Sequential side-chain variants of a computed minibinder against a bacterial Nudix hydrolase domain

The binder covers a patch of the target where helix residues near the C-terminus sit alongside residues from several strands and loops. The patch is mixed in character, with aromatic and aliphatic side chains, small polar groups and acidic side chains. The target is a Nudix hydrolase domain-containing protein from Bacteria, and the binder is a minibinder of 77 residues. Every structure and every outcome described here is a computed prediction, without experimental confirmation.

Target sequence: MPSNPELQSAAENVTIVDENNHVLGAVPRRQMREEKLCHRATYVFVFNSKGQLYVQERTLSKDIYPGYFEPVTGGVVAEGESYDVAAVRELAEELGIENTPLEPLFHFYFHNEDCKVWGRVYCCQYDGELTLQEEEVAGVILESPEEVLSNRFSRRYTPDSLIALERLMHFYAGN
Starting binder sequence: GDEIVSASEALFLMFRLMMQMKNPEFKKRVMNEDDDDDDDDGGITTSEVRRLRAEGTEEAQEELMRKLRRRVRAALQ

Co-folded model of the target and the binder:
Amino acid sequence: MPSNPELQSAAENVTIVDENNHVLGAVPRRQMREEKLCHRATYVFVFNSKGQLYVQERTLSKDIYPGYFEPVTGGVVAEGESYDVAAVRELAEELGIENTPLEPLFHFYFHNEDCKVWGRVYCCQYDGELTLQEEEVAGVILESPEEVLSNRFSRRYTPDSLIALERLMHFYAGN
Amino acid sequence: GDEIVSASEALFLMFRLMMQMKNPEFKKRVMNEDDDDDDDDGGITTSEVRRLRAEGTEEAQEELMRKLRRRVRAALQ
Repeated sequence: MPSNPELQSAAENVTIVDENNHVLGAVPRRQMREEKLCHRATYVFVFNSKGQLYVQERTLSKDIYPGYFEPVTGGVVAEGESYDVAAVRELAEELGIENTPLEPLFHFYFHNEDCKVWGRVYCCQYDGELTLQEEEVAGVILESPEEVLSNRFSRRYTPDSLIALERLMHFYAGN
Repeated sequence: GDEIVSASEALFLMFRLMMQMKNPEFKKRVMNEDDDDDDDDGGITTSEVRRLRAEGTEEAQEELMRKLRRRVRAALQ
């Protein structure tokens, strides 16, 4: 049982990679954030049967993008953890979603002045109840992909998740 | 542009179709479906997705799904 999720999260070792997604090692999450090291993260688009995404609002205590919305569930890949294991773990931890097949789709690189990340994108469908991790998730709203894109100038969405969404749309459009 | 809107309008349907393709019997039916009849256009366009969704009839929905299945079949061959 975590006693202080921010302190426990900051001390956990996370996988660090180079610009080509080759593993370099692992460091505490706090060091990864302070030094803006390239890490791995998962990005799971969770749809209900009506085609709406579960869009979560990040708590104000998050170490990056506090209070922002994101149309994905996921997180940083831990030391010794595969992307697939991390994606399943994050769905269970943040939304209480278990036993739900994930469709792995593609990797992408995101960087800005605040972070560098090699992401892996997944989709799944889930229509059950959610159990929100109060320390991580302030709330959830339902938005179609079209609504997310229409609201991107009026609601603050994490920039990496918006890029992931735009690439997801092109992934299915007609490669 | 139109291609981005078209992609988002069909995104969930394509995801659902790809999940259905994991069923071997469903996949066999899709891969064996004849697409030579009245469908000469080589694929589905942004305008077609928008038109078929706006029409909203069962017939329009079936045409949309048939075109999406054709796209998946072509990509897997």

On the target, the helix part of the patch comprises Pro145, Glu146 and the run from Leu168 to Ala173. The strands supply Phe47, Asn48, Gly51, Glu103, Cys123, Cys124 and Gln125, and the loops supply Ser49, Ser144, Gly174 and Asn175. The starting binder serves as the first template. The model does not place it reliably on the target, so the contacts of its residues are unknown. Each variant is compared with the current template and replaces it only if predicted to be better.

The first variant carries M14I. Met14 lies in helix 1 of the binder, and its partner on the target is unknown. The mutation keeps the side chain hydrophobic but branches it close to the backbone. M14I is flagged for a possible loss of affinity, and the template stays. The new residue has no reliable placement either; isoleucine's stiffer shape may suit the position less well than flexible methionine.

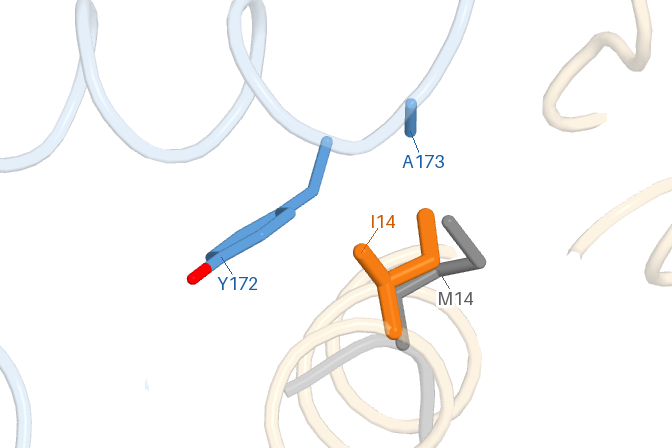
Close-up of M14I near target Tyr172 and Ala173, with the old side chain in gray, the new one in orange and the target's residues in blue. Dashes in these pictures mark polar contacts in a single prediction; the discussion ignores those that don't recur across predictions.

The next variant, A7F/F15Y/R16F/R71G, changes three helix 1 residues and one in helix 4. It enlarges Ala7, adds a hydroxyl at Phe15, and removes the positive charges of Arg16 and Arg71. None of the old residues has an assigned contact. When these mutations enter the binder together, predicted affinity for the target falls, and the template is kept. With no dependable pose before or after, the loss cannot be traced to one of them.

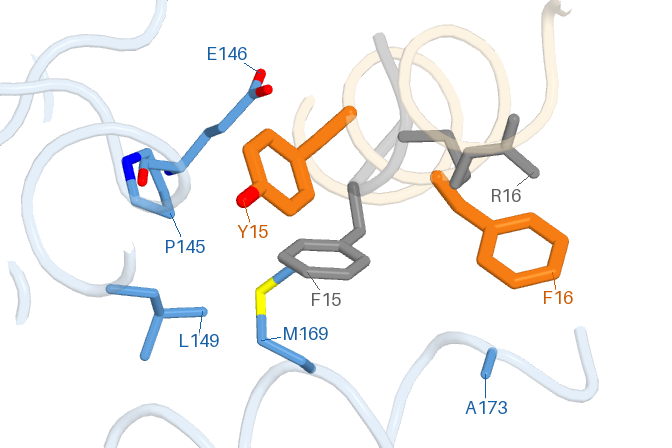
Close-up of F15Y/R16F, with the old binder laid onto the new pose, near target Pro145, Glu146, Leu149, Met169 and Ala173.

M18L/N32Q/G43E/K67L spreads its mutations over helix 1, helix 2, a loop and helix 4. Two are conservative, while G43E adds a negative charge and K67L removes a positive one. What the old residues touch is again unresolved. The predicted effect of the set on binding is detrimental, and the template does not change. The new residues remain without a trustworthy placement, so the contacts offer no explanation.

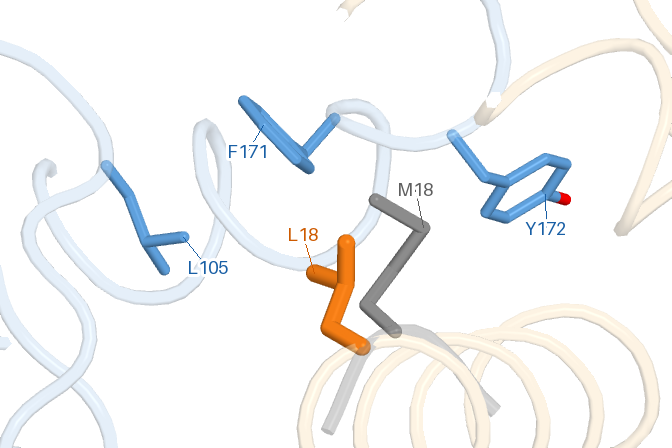
Close-up of M18L near target Leu105, Phe171 and Tyr172.

In I4N/S8R/R16T/M19K, Ile4 lies in a loop and the other three residues in helix 1. The set replaces two hydrophobic side chains with polar or charged ones, and moves a positive charge away from position 16 while adding one at position 8. No old contact is known. The combination is flagged for a possible affinity loss and is not carried forward. The model still finds no reliable pose, and the separate contributions stay hidden.

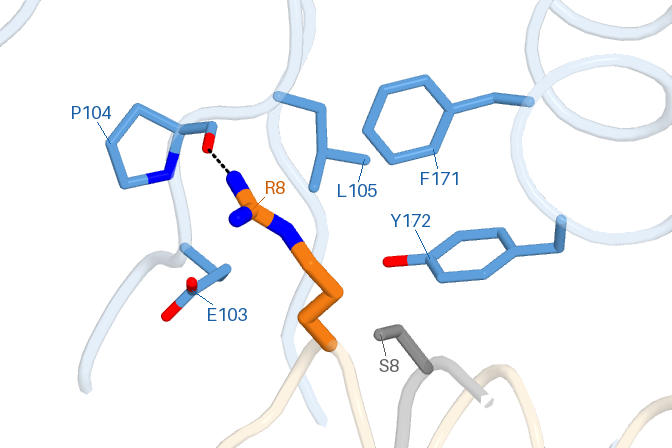
Close-up of S8R, with the old binder laid onto the new pose, near target Glu103, Pro104, Leu105, Phe171 and Tyr172.

F15Y is now made alone. Phe15 sits in helix 1 with no assigned partner, and the mutation keeps the aromatic ring while adding a hydroxyl. When tyrosine takes this place, affinity for the target is predicted to fall, so phenylalanine remains in the template. This variant isolates the mutation, but its contacts are unresolved and do not explain the loss.

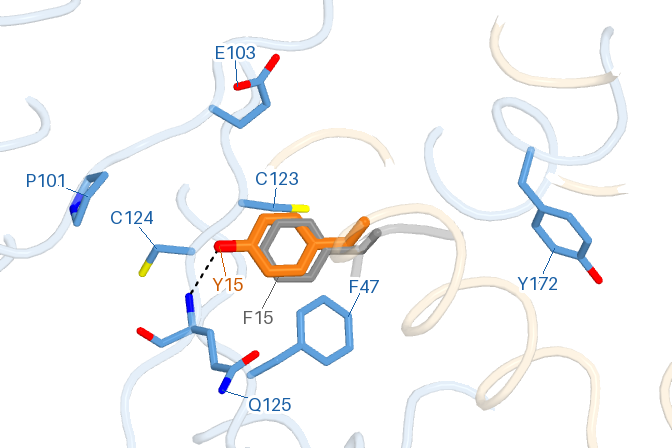
Close-up of F15Y near target Phe47, Pro101, Glu103, Cys123, Cys124, Gln125 and Tyr172.

I4M/E9T/L11F/F15T combines one loop mutation with three in helix 1. It removes the negative charge of Glu9, and it places an aromatic ring at position 11 while taking one from position 15. The old residues have no known contacts. The effect on binding is predicted to be detrimental, and the template stands. Since the new side chains are not reliably placed either, no single mutation can be blamed.

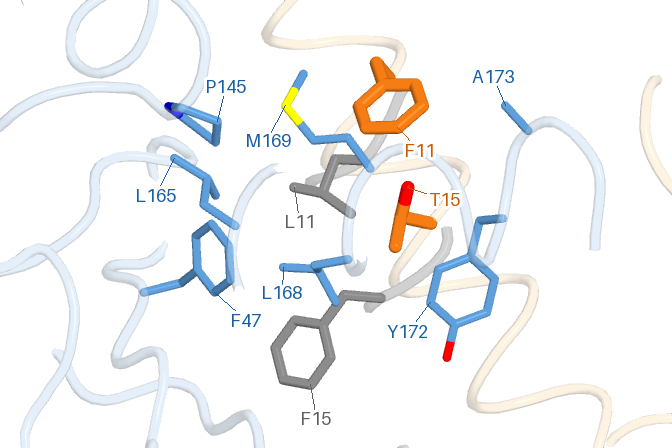
Close-up of L11F/F15T near target Phe47, Pro145, Leu165, Leu168, Met169, Tyr172 and Ala173.

S8R/E9N/L11F/R16Q lies entirely in helix 1. It adds a positive charge at position 8, removes one at position 16, neutralizes Glu9 and again enlarges Leu11 to phenylalanine. The starting contacts are still unknown. The set is flagged for a possible affinity loss, and the template is retained. No dependable pose emerges, so the reason stays open.

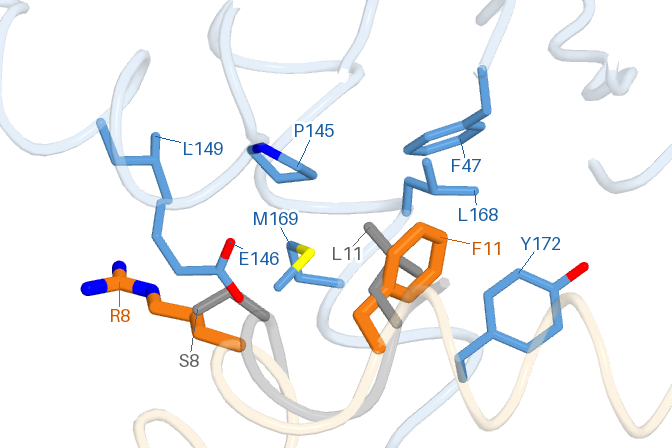
Close-up of S8R/L11F near target Phe47, Pro145, Glu146, Leu149, Leu168, Met169 and Tyr172.

F12Y is a single mutation in helix 1. Phe12 has no assigned partner, and tyrosine keeps its ring while adding a polar hydroxyl. When tyrosine enters at position 12, affinity for the target is predicted to rise by a large margin, and the variant becomes the new template. The model now places the binder, with Tyr12 against the target's Phe47, Ser49, Gly51 and Gln125. A likely reason is that a ring with a polar group suits a surface that is part aromatic, part polar.

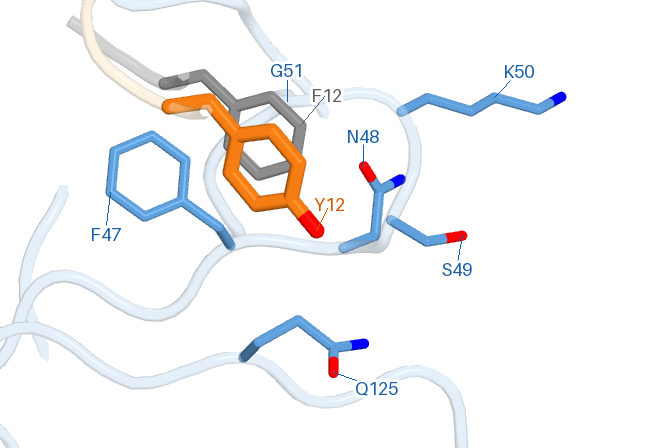
Close-up of F12Y near target Phe47, Asn48, Ser49, Lys50, Gly51 and Gln125.

Y12L/M14F/M21L/K28Q starts from that template. Tyr12 holds the contacts just described, and Met14, also in helix 1, rests on the target's Tyr172. Met21 in a loop and Lys28 in helix 2 have no steady contact. The predicted effect on binding is strongly detrimental, and the Tyr12 template is kept. The reliable pose disappears. Leucine lacks both the ring and the hydroxyl of tyrosine, which may contribute, although the other mutations cannot be excluded.

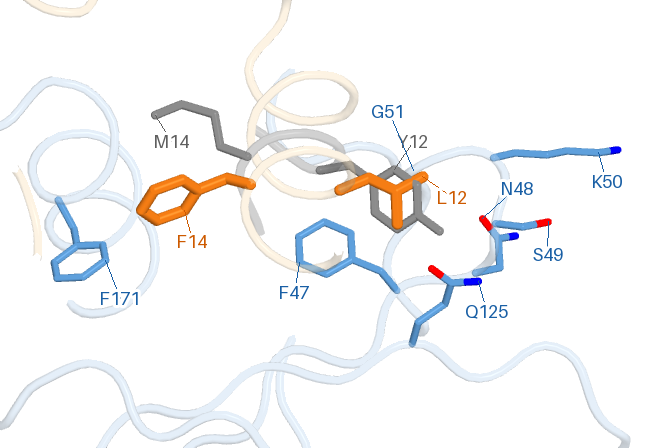
Close-up of Y12L/M14F near target Phe47, Asn48, Ser49, Lys50, Gly51, Gln125 and Phe171.

M14L/M19S/V72L/A75S changes two residues in helix 1 and two in helix 4. Met14 rests on the target's Tyr172, Met19 on its Glu103, and Val72 on its Met169 and Ala173, while Ala75 has no steady contact. This variant is flagged for a possible affinity gain of clear size, and it becomes the template. Leu14 stays on Tyr172, and Leu72 adds Tyr172 to its earlier partners. Ser19 keeps only a marginal contact with Glu103, and Ser75 makes a similar one with Met169. The longer side chain at position 72 may help by reaching more hydrophobic surface, but the gain belongs to the set.

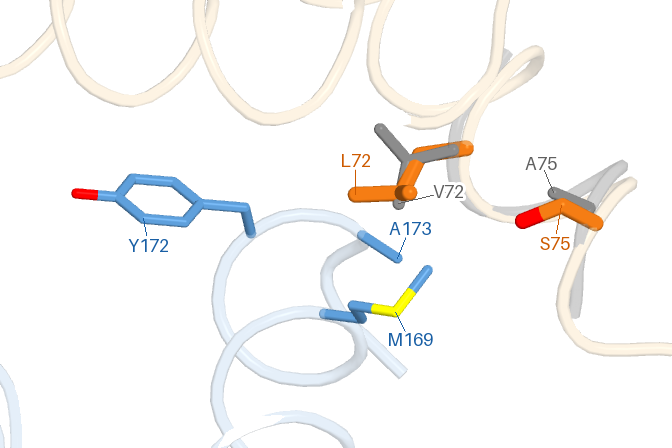
Close-up of V72L/A75S near target Met169, Tyr172 and Ala173.

L11A tests helix 1 with one mutation. In the current template, Leu11 lies against the target's Pro145, Leu168, Met169 and Tyr172. When alanine replaces it, affinity for the target is predicted to fall, and leucine is retained. Ala11 touches only Met169, while the binder's Ser8 gains a hydrogen bond to the target's Ser144. The smaller side chain probably gives up hydrophobic contact that this bond does not repay.

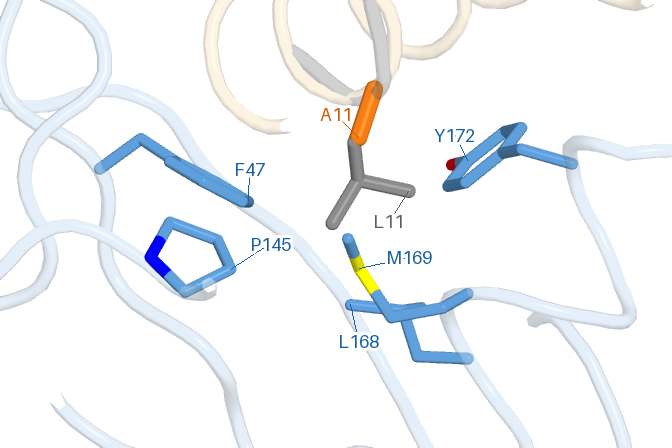
Close-up of L11A near target Phe47, Pro145, Leu168, Met169 and Tyr172.

L14Q/R16V/M31I/L76A alters helices 1, 2 and 4. On the target, Leu14 rests on Tyr172, Arg16 on Gln125, Met31 on Phe171 and Tyr172, and Leu76 on Met169 and His170. The predicted effect on binding is severely detrimental, and the template is unchanged. Gln14 stays on Tyr172 and its side chain bonds to that residue's backbone, and Ile31 keeps both partners. Val16 scarcely meets Gln125, and Ala76 has no steady contact. Elsewhere in the binder, Tyr12 exchanges its packing on Gln125 for a hydrogen bond, Phe15 reaches Glu103, and Met18 leaves Tyr172. Lost side-chain bulk at position 76 is one plausible factor among several.

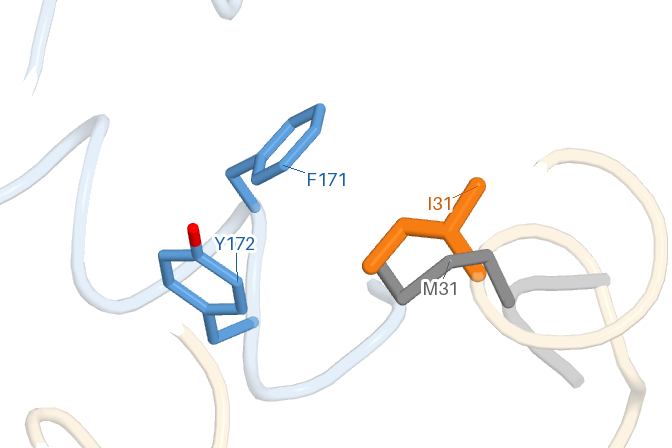
Close-up of M31I near target Phe171 and Tyr172.

S8L/M31Q/S75F/L76Q again spans helices 1, 2 and 4. Ser8 lies on the target's Pro145 and Glu146; its backbone hydrogen-bonds to Glu146, and its side chain bonds to both the backbone and the side chain of that residue. Met31 covers Phe171 and Tyr172, Ser75 lightly meets Met169, and Leu76 rests on Met169 and His170. The set is flagged for a possible affinity loss of large size and is set aside. No reliable pose survives. Leucine cannot replace the side-chain hydrogen bonds of serine, a possible part of the cause.

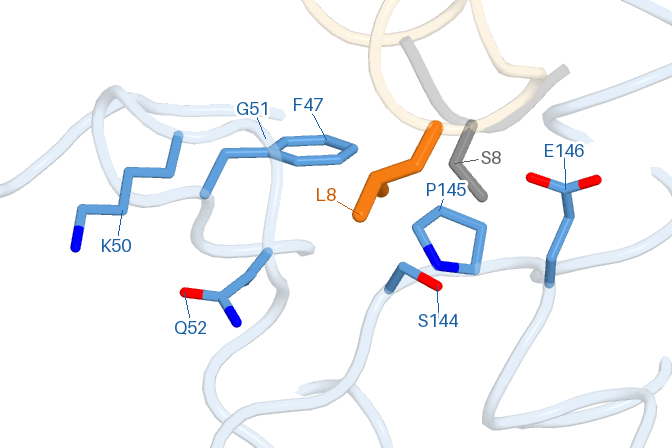
Close-up of S8L, with the variant laid onto the earlier design's pose, near target Phe47, Lys50, Gly51, Gln52, Ser144, Pro145 and Glu146.

L11V/M18F/M31V/L72G trims three hydrophobic side chains and puts a ring at position 18. Leu11 meets the target's Pro145, Leu168, Met169 and Tyr172; Met18 meets Tyr172; Met31 meets Phe171 and Tyr172; and Leu72 meets Met169, Tyr172 and Ala173. When the four enter together, affinity for the target is predicted to fall sharply, and the template remains. Val11 keeps Met169 and Tyr172, Phe18 keeps Tyr172, Val31 has no steady contact, and Gly72 only grazes Ala173. Tyr12 and Arg16 gain hydrogen bonds to Gln125, though Tyr12 no longer packs there, and Ser8 loses its backbone bond and one side-chain bond to Glu146. The shared loss of hydrophobic bulk probably matters.

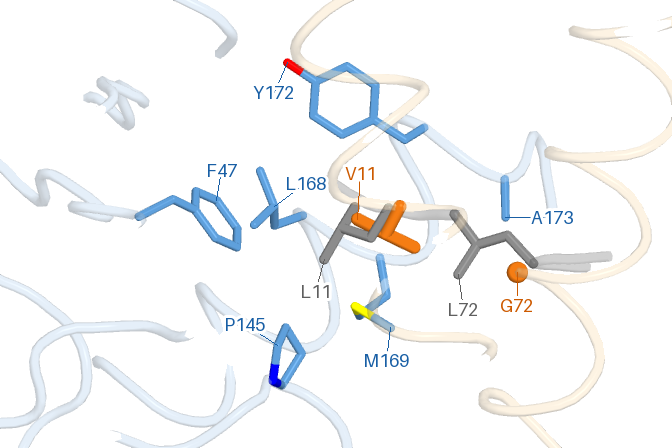
Close-up of L11V/L72G near target Phe47, Pro145, Leu168, Met169, Tyr172 and Ala173.

M31A/D37E/R73Q/L76F touches helix 2, a loop and helix 4. Met31 lies on the target's Phe171 and Tyr172, and Asp37 marginally meets Asn175. Arg73 packs against Ala173 and its side chain bonds to that residue's backbone, while Leu76 covers Met169 and His170. The predicted effect on binding is detrimental, and the template is kept. Ala31 and Glu37 have no steady contact, and Gln73 retains the hydrogen bond but not the packing. Phe76 keeps its partners and adds Ala173. Alanine is probably too short to replace methionine at position 31, but the set does not isolate this.

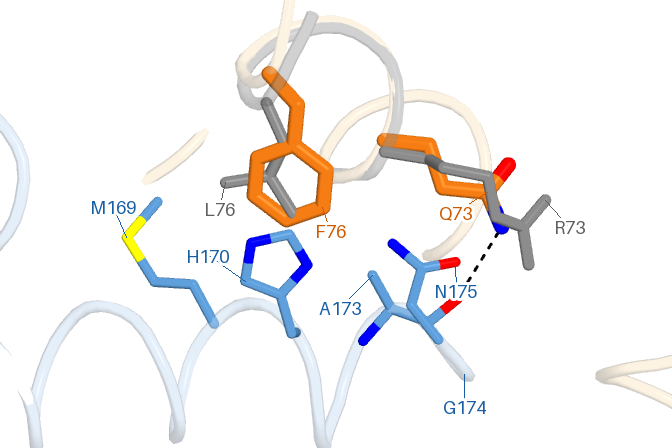
Close-up of R73Q/L76F near target Met169, His170, Ala173, Gly174 and Asn175.

Y12F/N32Q/Q61R/L72I returns phenylalanine to position 12. Tyr12 packs on the target's Phe47, Ser49, Gly51 and Gln125, and Leu72 on Met169, Tyr172 and Ala173. Asn32 in helix 2 and Gln61 in helix 4 have no steady contact. The combination is flagged for a possible affinity loss, and Tyr12 stays in the template. Phe12 and Ile72 keep the same partners, positions 32 and 61 remain without any, and Arg16 no longer packs on Gln125. The missing hydroxyl at position 12 may count, given the polar neighbors, but the contacts do not settle it.

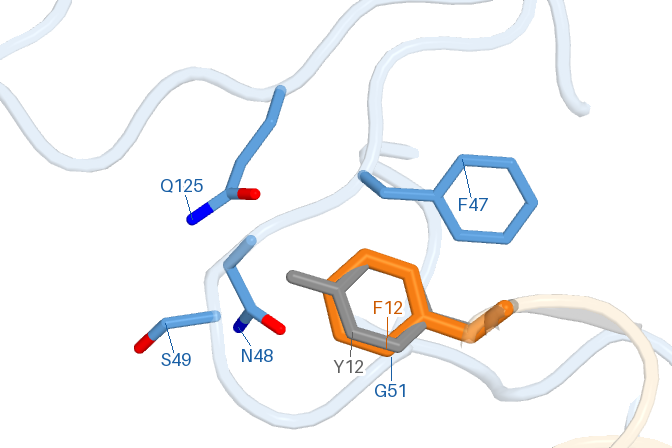
Close-up of Y12F near target Phe47, Asn48, Ser49, Gly51 and Gln125.

F15Y is tested alone once more, now in the current template. Phe15 packs on the target's Phe47, Cys123, Cys124, Gln125 and Tyr172. When tyrosine takes its place, predicted affinity for the target holds, and with no gain to carry forward the template keeps phenylalanine. Tyr15 retains all these packing partners except Gln125, where its side chain instead bonds to the backbone. The new polar contact probably offsets the lost packing.

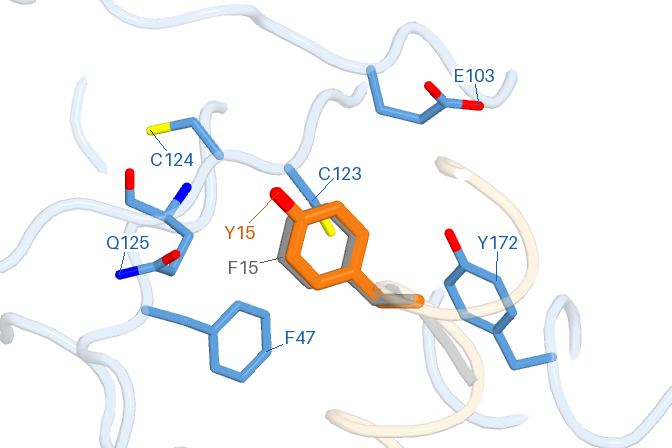
Close-up of F15Y near target Phe47, Glu103, Cys123, Cys124, Gln125 and Tyr172.

The best design overall is the template that carries F12Y/M14L/M19S/V72L/A75S relative to the start. It is predicted to be far better than the starting binder, and its computed pose is a confident one.

Final binder sequence: GDEIVSASEALYLLFRLMSQMKNPEFKKRVMNEDDDDDDDDGGITTSEVRRLRAEGTEEAQEELMRKLRRRLRASLQ

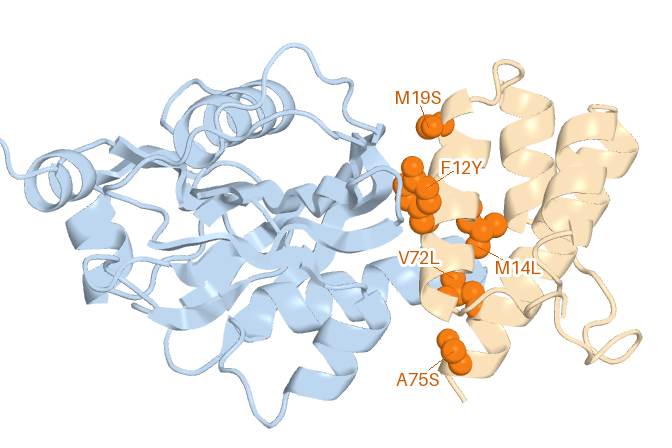
The whole final complex, with the target in pale blue, the binder in pale orange and the side chains that differ from the start as orange spheres.

Taken together, the predictions favor a binder that sets helix 1 across the patch and supports it with helices 2 and 4. Position 12 has the clearest signal: tyrosine is strongly preferred over phenylalanine in a direct comparison, and sets that remove it do worse. Position 11 favors leucine, since alanine alone is predicted to weaken binding and sets with valine or phenylalanine also lose. Position 15 calls for an aromatic residue. Phenylalanine is the safer choice, because tyrosine loses in the starting binder yet matches it in the later template.

Around the target's Tyr172 and its neighbors, the predictions favor hydrophobic side chains of good length: leucine at positions 14, 72 and 76, and methionine at position 31. Shorter or polar replacements there occur in losing sets, but so do some that keep their contacts, so contact alone does not guarantee a good result. Serine at position 8 suits Glu146 through hydrogen bonds, and arginine at position 16 suits Gln125; every set that changes either one is predicted to be worse, though neither is tested alone. Lys27, which forms a salt bridge with the target's Glu103, and Arg69 and Arg73, whose side chains bond to the backbones of Tyr172 and Ala173, also support the final pose. Of these, only Arg73 is varied, and only within a set.

What the predictions advise against is trimming the hydrophobic contacts on the target's C-terminal helix, replacing Tyr12, or giving up the polar contacts at Glu146 and Gln125. Most of these lessons rest on combined mutations, so single variants at positions 8, 16, 31, 72 and 76 would be the most informative next comparisons.